# Reading an antibody interface on a helix-turn-helix protein

The starting design was an antibody Fv seated over a short loop and its neighbouring helices on the target, an HTH cro/C1-type domain-containing protein from Paenibacillaceae. All structures and binding effects described here were inferred by computation rather than observed.

Target sequence: MDKRILTLIGTRVREKRKERGLSQEELGEKAGFHFSYIGGVERSEKNITITNLQKIADALEVEIYELLISDNGYRTRSEKDEIIYIINQRLWTMSIRDLKKVIVFLKEIIGKKD

Starting design: VH: QVQLQESGPGLVKPSETLSLTCTVSGFSVSDGVLHWVRQAPGKGLEWLGVIFQDGGTYYNTPFTSRLTISVDTSKNQFSLKLSSVTAADTAVYYCARSHLGAFDHWGQGTLVTVSS VL: EIVLTQSPDFQSVTPKEKVTITCRASQSVGTSLHWYQQKPDQSPKLLIKHASTLESGIPSRFSGSGSGTDFTLTINSLEAEDAATYYCQQSRKSPRTFGQGTKLEIK

The predicted pose of the binder on its target:
């Protein structure tokens, strides 16, 4: 059986748990699961339901999608990639009017090489 | 509309088993994190144990040999059995649900007296 | 086991005053600390969850603060119905533990 998504989920849960300084027992206490269940999820031994994954995400104070993305690409991103990500997040909050100002800024202030 | 209600005998003889049931409405016992807490007369709150959503249990250290918490999903109930009781087990017993660690719903409590 | 120590054990308070109750944990519980009110012959009632989040339906005169090992419950402008015993509780680790309680009475 292809367990790639379960391995990813298990790795992400473990990473987010350790970032918060939680033991498997402490995460289980918060999420509502016995620590052996948390251990099984982290070792990819459980075909976890989306509902149970949401409960773990809530306990970790992350969005469920953060448990479904590969950390490998994120952790190896270049400084350029990180900066572009931050800029993009800001751009999505802007009005069309203000985005047009950003275009002008990029063309007239930053992008002038001649 | 989440409600919890304790039931069981109010008087138990020493050395016998205290048995209580908590009837739950507004959610399924299989979807709850369910606890027993007690309070001796004039004393503070004492956590007894939990049954987790996956069916696992954890009992407070003094009770590990005497306490059993179990679930009956068909009746939407969970129960407490405390064996070999003494006068020190006289208390008000509460059932409670937790969400992300906080006890957000409590039963009304039932007094159990251990007396010969 | 994480021991929670409340201070004071007892306080007699004049209405309209600000009341502060503290809870100190023997080791860090992060923000996994919750406050309950218990009136005589009643079940405990959740007031503050996760150190500082007011439970729905609880008057805004109640607030909570702190993280780690030191936590505070504050009642701004005490009212007569606030006479009760107050407990902190940690959910960081099993066994779950409660503070010994703080009894507030009205002068």
């Amino acid at each position: 059986m292809d367990k790639r998504i379960l391995t990813l989920i298990g790795t992400r849960v473990r990473e987010k748990r350790k970032e918060r300084g939680l033991s498997q027992e402490e995460l289980g206490e918060k999420a509502g699961f016995h620590f052996s269940y948390i251990g099984g999820v982290e070792r990819s031994e459980k075909n976890i339901t989306i509902t149970n994954l949401q409960k773990i995400a809530d306990a970790l104070e992350v969005e469920i999608y953060e448990l479904l993305i590969s950390d490998n690409g994120y952790r190896t991103r270049s400084e350029k990639d990180e900066i572009i990500y931050i800029i993009n997040q800001r751009l999505w909050t802007m009005s069309i009017r203000d985005l047009k100002k950003v275009i002008v800024f990029l063309k007239e202030i930053i992008g002038k090489k001649d | 509309q989440v409600q919890l209600q304790e039931s069981g005998p109010g008087l138990v003889k020493p050395s016998e088993t205290l048995s209580l049931t908590c009837t739950v409405s507004g959610f399924s016992v299989s979807d709850g994190v369910l606890h027993w807490v007690r309070q001796a007369p004039g004393k503070g709150l004492e956590w007894l144990g939990v049954i987790f959503q996956d069916g696992g249990t954890y009992y407070n250290t003094p009770f590990t040999s005497r306490l059993t918490i179990s679930v009956d999903t068909s009746k939407n109930q969970f129960s407490l059995k405390l064996s070999s009781v003494t006068a020190a087990d006289t208390a008000v017993y509460y059932c409670a649900r937790s969400h992300l660690g906080a006890f957000d719903h409590w039963g009304q409590g039932t007094l159990v007296t251990v007396s010969s | 086991e994480i021991v929670l120590t409340q201070s004071p054990d007892f306080q007699s308070v004049t209405p309209k005053e600000k009341v502060t109750i503290t809870c100190r944990a023997s080791q860090s519980v992060g923000t996994s600390l919750h406050w309950y009110q218990q009136k005589p012959d009643q079940s405990p009632k959740l007031l503050i969850k996760h150190a500082s989040t007011l439970e729905s339906g609880i008057p805004s005169r109640f607030s909570g603060s702190g993280s780690g090992t030191d936590f505070t419950l504050t009642i701004n402008s005490l009212e007569a119905e606030d006479a009760a015993t107050y407990y902190c509780q940690q959910s960081r680790k099993s066994p779950r533990t409660f503070g010994q309680g703080t009894k507030l009475e009205i002068k």

HC and LC mark the binder's heavy and light chains, and numbering runs sequentially along each chain.

The heavy chain covered the target loop G32, F33 and H34. HC V33 rested on target G32, while HC F52, Q53 and D54 of CDR-H2 lay along the loop. HC L100 leaned against a helix at target D58 and A59. CDR-L3 faced an acidic helical patch: LC R92 and K93 formed salt bridges to target E26, and LC S94 and R96 engaged target E29.

Each candidate was made from the best design so far, called the template.

## 1. HC Q53L and LC R92K

With HC Q53L and LC R92K, the modelled interface improved. The glutamine had hydrogen-bonded to target K55 and the backbone of target A31 and G32. Leucine gave up those side-chain bonds but kept the main-chain bond to target G32, and nestled against target G32, F33 and K55. LC K92 preserved the salt bridge to target E26.

Nonpolar packing may have repaid the lost bonds, although neither change was tested alone. Both entered the template.

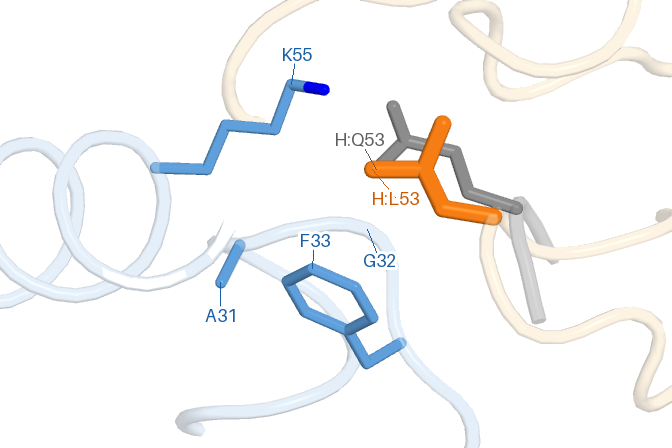
HC Q53L is shown with the old side chain in gray, the new one in orange, and target A31, G32, F33 and K55 in blue. In every panel, a dashed line is a polar contact in that particular model; the text goes by what most predictions agree on, which may be fewer bonds.

## 2. HC D54L

Predicted affinity fell sharply with HC D54L. The aspartate had sat against target F33 and Y37 and hydrogen-bonded to the backbone of target H34. The candidate had no reliable docking geometry. Leucine is similar in size but cannot accept a hydrogen bond, which suggested that this site needed a polar group despite its aromatic neighbours.

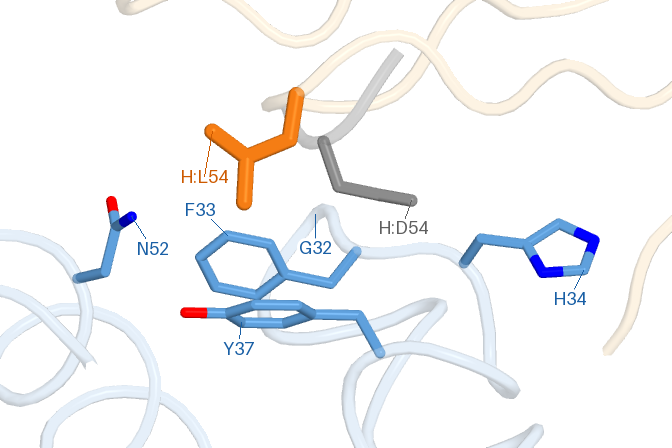
HC D54L is shown beside target F33, H34 and Y37.

## 3. HC D54Y and LC K92L

Combining HC D54Y with LC K92L gave a far poorer predicted binder. It could not be placed with confidence. Tyrosine put a bulky ring where aspartate had met the backbone of target H34, and leucine removed the charge that had paired with target E26. Either change could have been responsible.

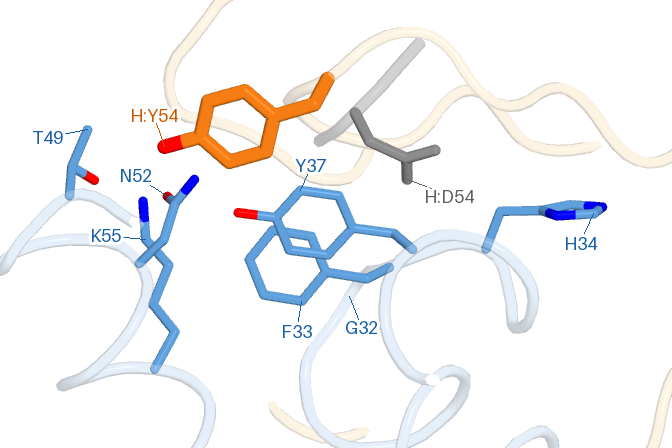
HC D54Y is overlaid on the template's pose near target F33, H34 and Y37.

## 4. HC L53W and HC L100R

The modelled interface deteriorated severely under HC L53W and HC L100R. HC L53 had fitted between the target loop and target K55, while HC L100 had touched target K30 and A59. No dependable pose emerged. Arginine might seem suited to nearby target D58 and E61, but either larger side chain may have crowded a site that accommodated leucine.

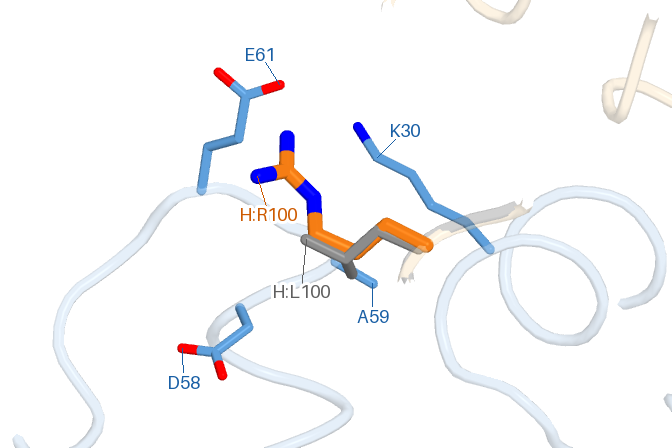
HC L100R is overlaid on the template's pose near target K30, D58, A59 and E61.

## 5. HC F52H and HC L53V

The candidate carrying HC F52H and HC L53V was a much poorer predicted binder. Phenylalanine had spanned target E29, G32, F33 and H34, with the leucine alongside. The new contacts were uncertain, but a smaller, more polar ring and a shorter aliphatic side chain plausibly covered the loop less well.

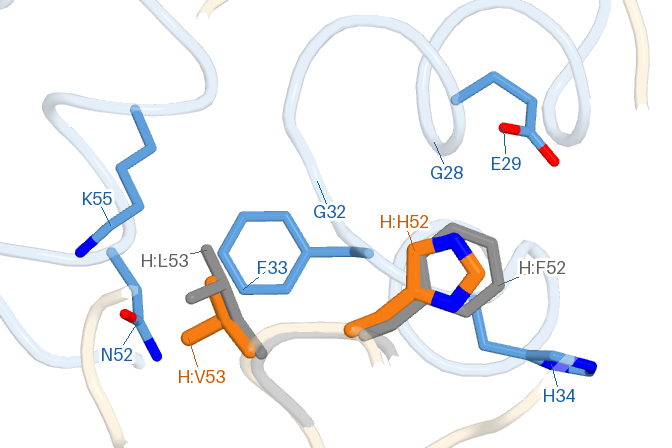
HC F52H and HC L53V are shown with target E29, G32, F33, H34 and K55.

## 6. HC D31Q and HC L53W

When HC D31Q accompanied HC L53W, predicted affinity fell steeply. HC D31 in CDR-H1 had only grazed target K55, and the candidate found no trustworthy pose. Tryptophan at HC 53 had now appeared in two large losses, hinting at limited room, although removing a negative charge near the target lysine could also have mattered.

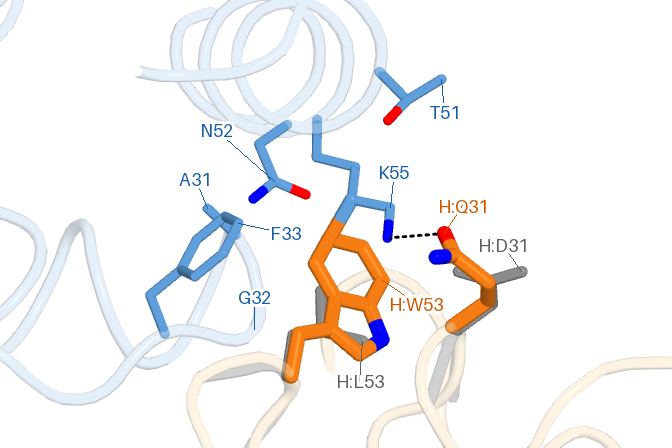
HC D31Q and HC L53W are shown near target G32, F33 and K55.

## 7. HC G101W

HC G101W made the modelled interface deteriorate drastically. This CDR-H3 glycine had made only glancing contact with target K30, and the tryptophan version could not be docked convincingly. Sparse contact need not mean spare room: the indole may have clashed, or the CDR may have depended on glycine's backbone freedom.

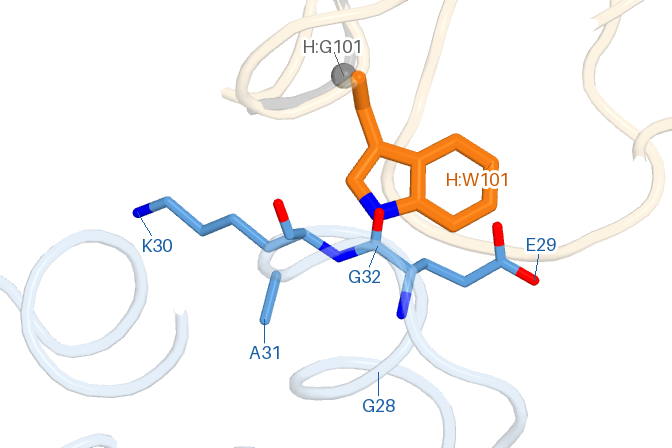
HC G101W is overlaid on the template's pose beside target E29, K30 and A31.

## 8. LC S91D and LC R96N

Together, LC S91D and LC R96N produced a far poorer predicted binder. LC S91 had merely brushed target E29, whereas the aspartate formed a salt bridge with target K30, which also gained a hydrogen bond from LC S32. LC N96 still hydrogen-bonded to target E29, but arginine's salt bridge and its bond to that residue's backbone were gone, as was a backbone hydrogen bond between LC S94 and target E29.

The new bonds to target K30 apparently could not replace the hold on target E29, though the two changes were not separated.

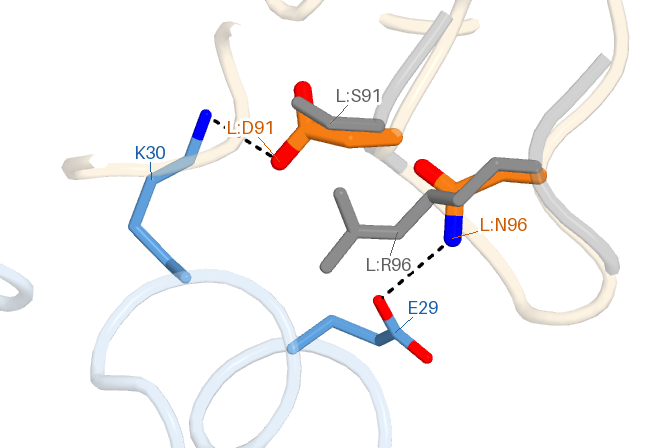
LC S91D and LC R96N are shown with target E29 and K30.

## 9. HC L53N and HC D54Y

Predicted affinity fell a long way with HC L53N and HC D54Y. The pair replaced both the leucine lying against target F33 and K55 and the aspartate bonded to the backbone of target H34. With no credible pose, the contacts could not show which loss weighed more.

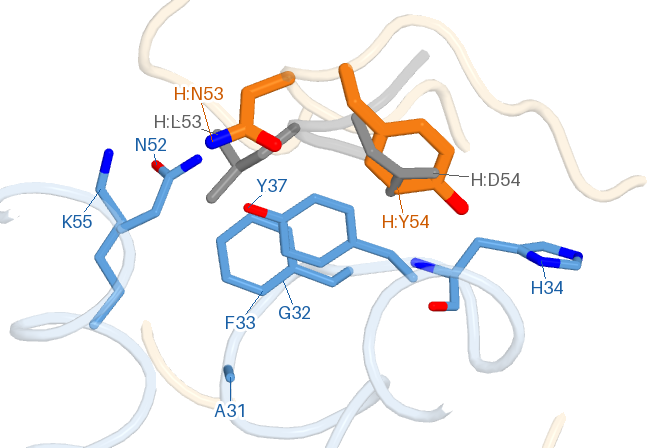
HC L53N and HC D54Y are overlaid on the template's pose near target F33, H34, Y37 and K55.

## 10. HC D54S and HC L100I

HC D54S plus HC L100I yielded a much poorer predicted binder. Its placement was unresolved. Serine can hydrogen-bond but is uncharged and may have been too short to reach the backbone of target H34. Isoleucine branches closer to the main chain than leucine and may have fitted differently against target K30 and A59.

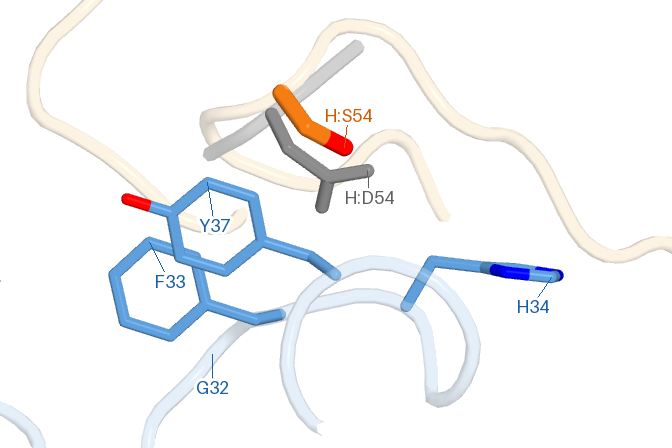
HC D54S is overlaid on the template's pose beside target F33, H34 and Y37.

## 11. HC F52G

After HC F52G, the modelled interface deteriorated greatly. Glycine deleted the ring that had covered target E29 and the adjoining loop, and no well-defined complex remained. This lone change suggested that the ring was a main support, although added flexibility in CDR-H2 may have contributed.

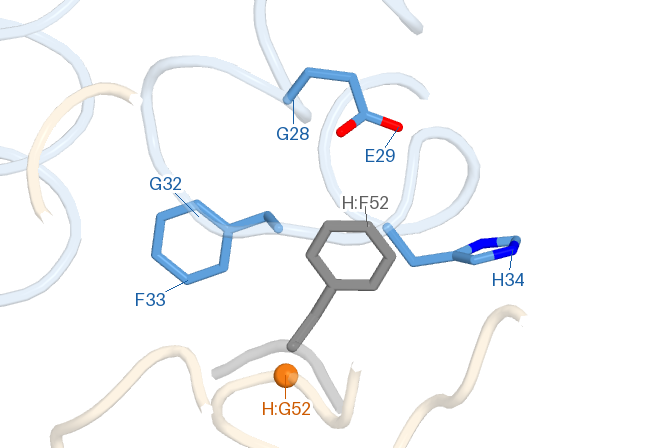
HC F52G is overlaid on the template's pose with target E29, G32, F33 and H34.

## 12. HC F52Y and LC S94Y

Pairing HC F52Y with LC S94Y caused a large fall in predicted affinity. Both original residues had met target E29, the phenylalanine by packing and the serine by hydrogen bonding. Two tyrosines may have crowded that glutamate, but the pose was too uncertain to tell. Replacing serine was by far the greater increase in size.

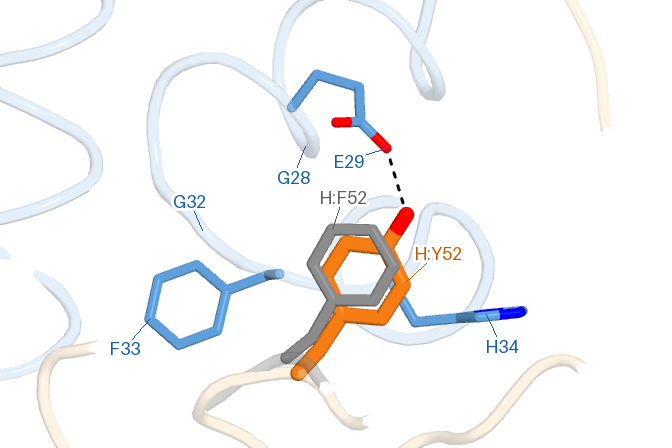
HC F52Y is shown near target E29, G32, F33 and H34.

## 13. HC Y58H

HC Y58H gave a better predicted binder and was carried forward. Neither tyrosine nor histidine at this CDR-H2 position touched the target consistently, and elsewhere the backbone hydrogen bond between LC S94 and target E29 disappeared. The contacts did not explain the gain.

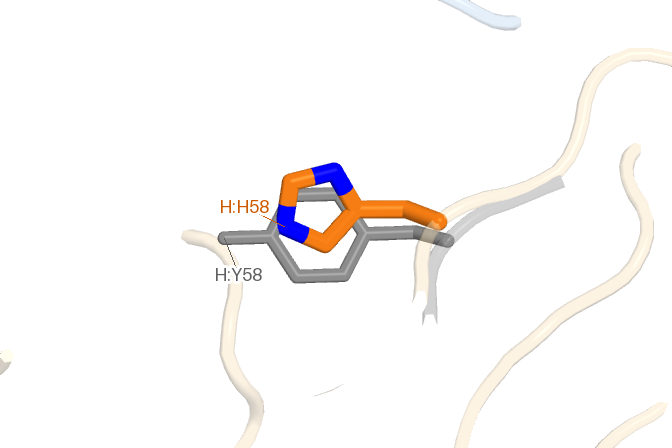
HC Y58H is shown with no target residue close enough to be drawn.

## 14. HC V33Y

With HC V33Y, predicted affinity fell. Like valine, the tyrosine rested on target G32, and it added a hydrogen bond to the backbone of target E29. Fitting the larger ring, or stripping water from its hydroxyl, may have cost more than the bond returned. The template kept valine.

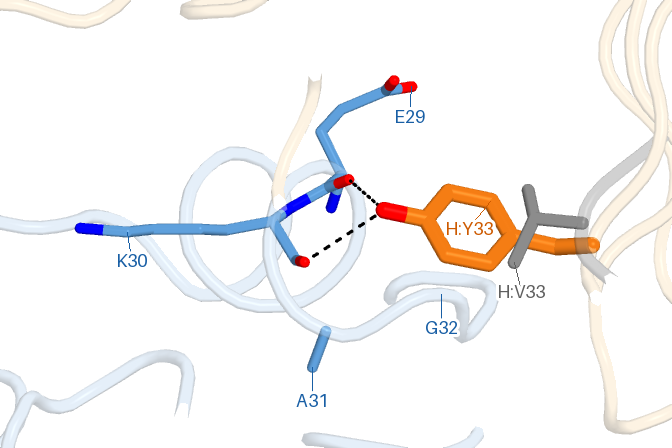
HC V33Y is shown beside target E29, K30, A31 and G32.

## 15. HC D54I and HC L100F

The modelled interface deteriorated sharply with HC D54I and HC L100F. No reliable arrangement was found. Isoleucine could not reproduce aspartate's bond to the backbone of target H34, echoing candidate 2. Phenylalanine also added bulk where leucine had met target K30, D58 and A59, but its own effect remained unknown.

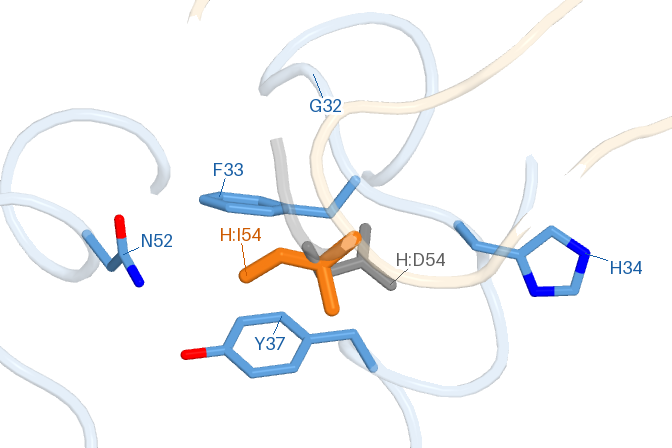
HC D54I is shown with target F33, H34 and Y37.

## 16. HC L53N

On its own, HC L53N made a far poorer predicted binder. Asparagine retained the main-chain bond to target G32 and the contact with target F33, but lost leucine's packing against target G32 and K55. HC D31 gained a salt bridge to target K55, while LC R96 lost its bond to the backbone of target E29.

Both leucine and the original glutamine had reached target K55. Asparagine probably offered neither the nonpolar surface of the one nor the length of the other.

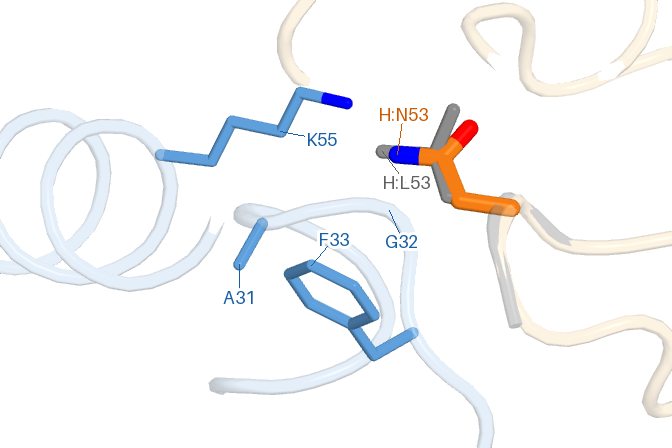
HC L53N is shown among target A31, G32, F33 and K55.

## 17. HC F52Y and LC T31K

Predicted affinity rose with HC F52Y and LC T31K, and both joined the template. Tyrosine preserved the ring's contacts with target E29, G32, F33 and H34 and added a hydrogen bond to target E29. LC 31 in CDR-L1 made no lasting contact as either threonine or lysine.

The added bond was a plausible cause, although a longer-range effect of the lysine's charge could not be excluded. Since HC Y52 was accommodated here, LC S94Y became the likelier source of the loss in candidate 12.

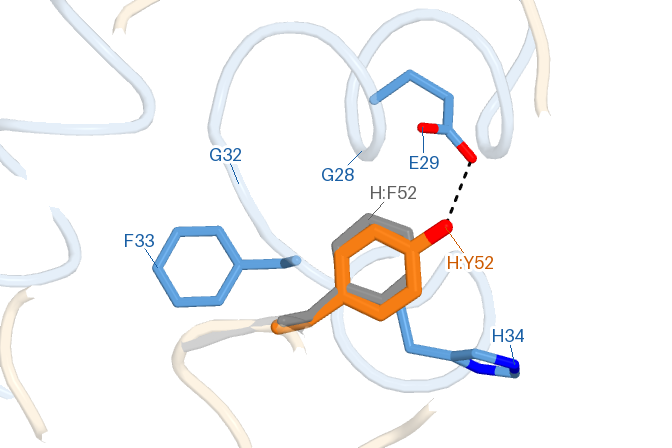
HC F52Y is shown with target E29, G32, F33 and H34.

## The final design and what the target wanted

Candidate 17 was the best overall and a far better predicted binder than the start, with a confidently modelled interface. It carried HC F52Y, Q53L and Y58H, together with LC T31K and R92K.

Final design: VH: QVQLQESGPGLVKPSETLSLTCTVSGFSVSDGVLHWVRQAPGKGLEWLGVIYLDGGTHYNTPFTSRLTISVDTSKNQFSLKLSSVTAADTAVYYCARSHLGAFDHWGQGTLVTVSS VL: EIVLTQSPDFQSVTPKEKVTITCRASQSVGKSLHWYQQKPDQSPKLLIKHASTLESGIPSRFSGSGSGTDFTLTINSLEAEDAATYYCQQSKKSPRTFGQGTKLEIK

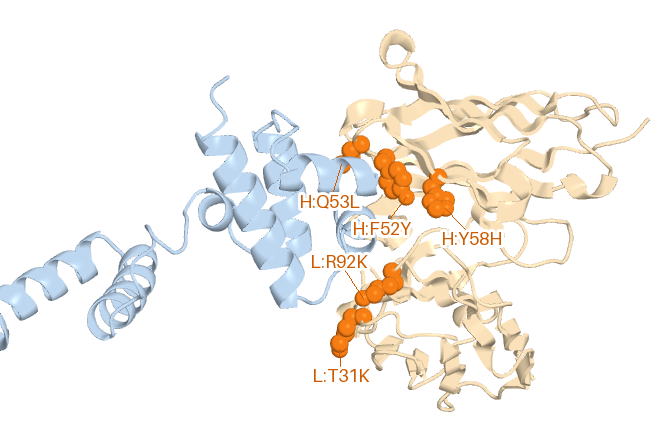
The final complex is shown with the target in pale blue, the binder in pale orange, and the side chains that differ from the start as orange spheres.

The predictions favored a close CDR-H2 fit over the target loop. That meant a phenylalanine or tyrosine ring at HC 52, leucine at HC 53 against target G32, F33 and K55, and aspartate at HC 54 to bond with the backbone of target H34. Every candidate lacking that aspartate fared far worse. Around this core, they favored compact valine at HC 33, glycine at HC 101 and, for unexplained reasons, histidine at HC 58. Leucine remained at HC 100, though its replacements were never tested alone.

Opposite target E26 and E29, the predictions favored a positive, polar CDR-L3, with basic residues at LC 92 and 93, small serine at LC 94 and arginine at LC 96. This evidence was less direct, since LC 93 was never varied and the others changed only in pairs.

The changes to avoid were removing the HC 52 ring, putting a short polar side chain at HC 53, making HC 54 hydrophobic, and placing large aromatics at small interface positions. New hydrogen bonds and salt bridges did not by themselves ensure a rise in predicted affinity.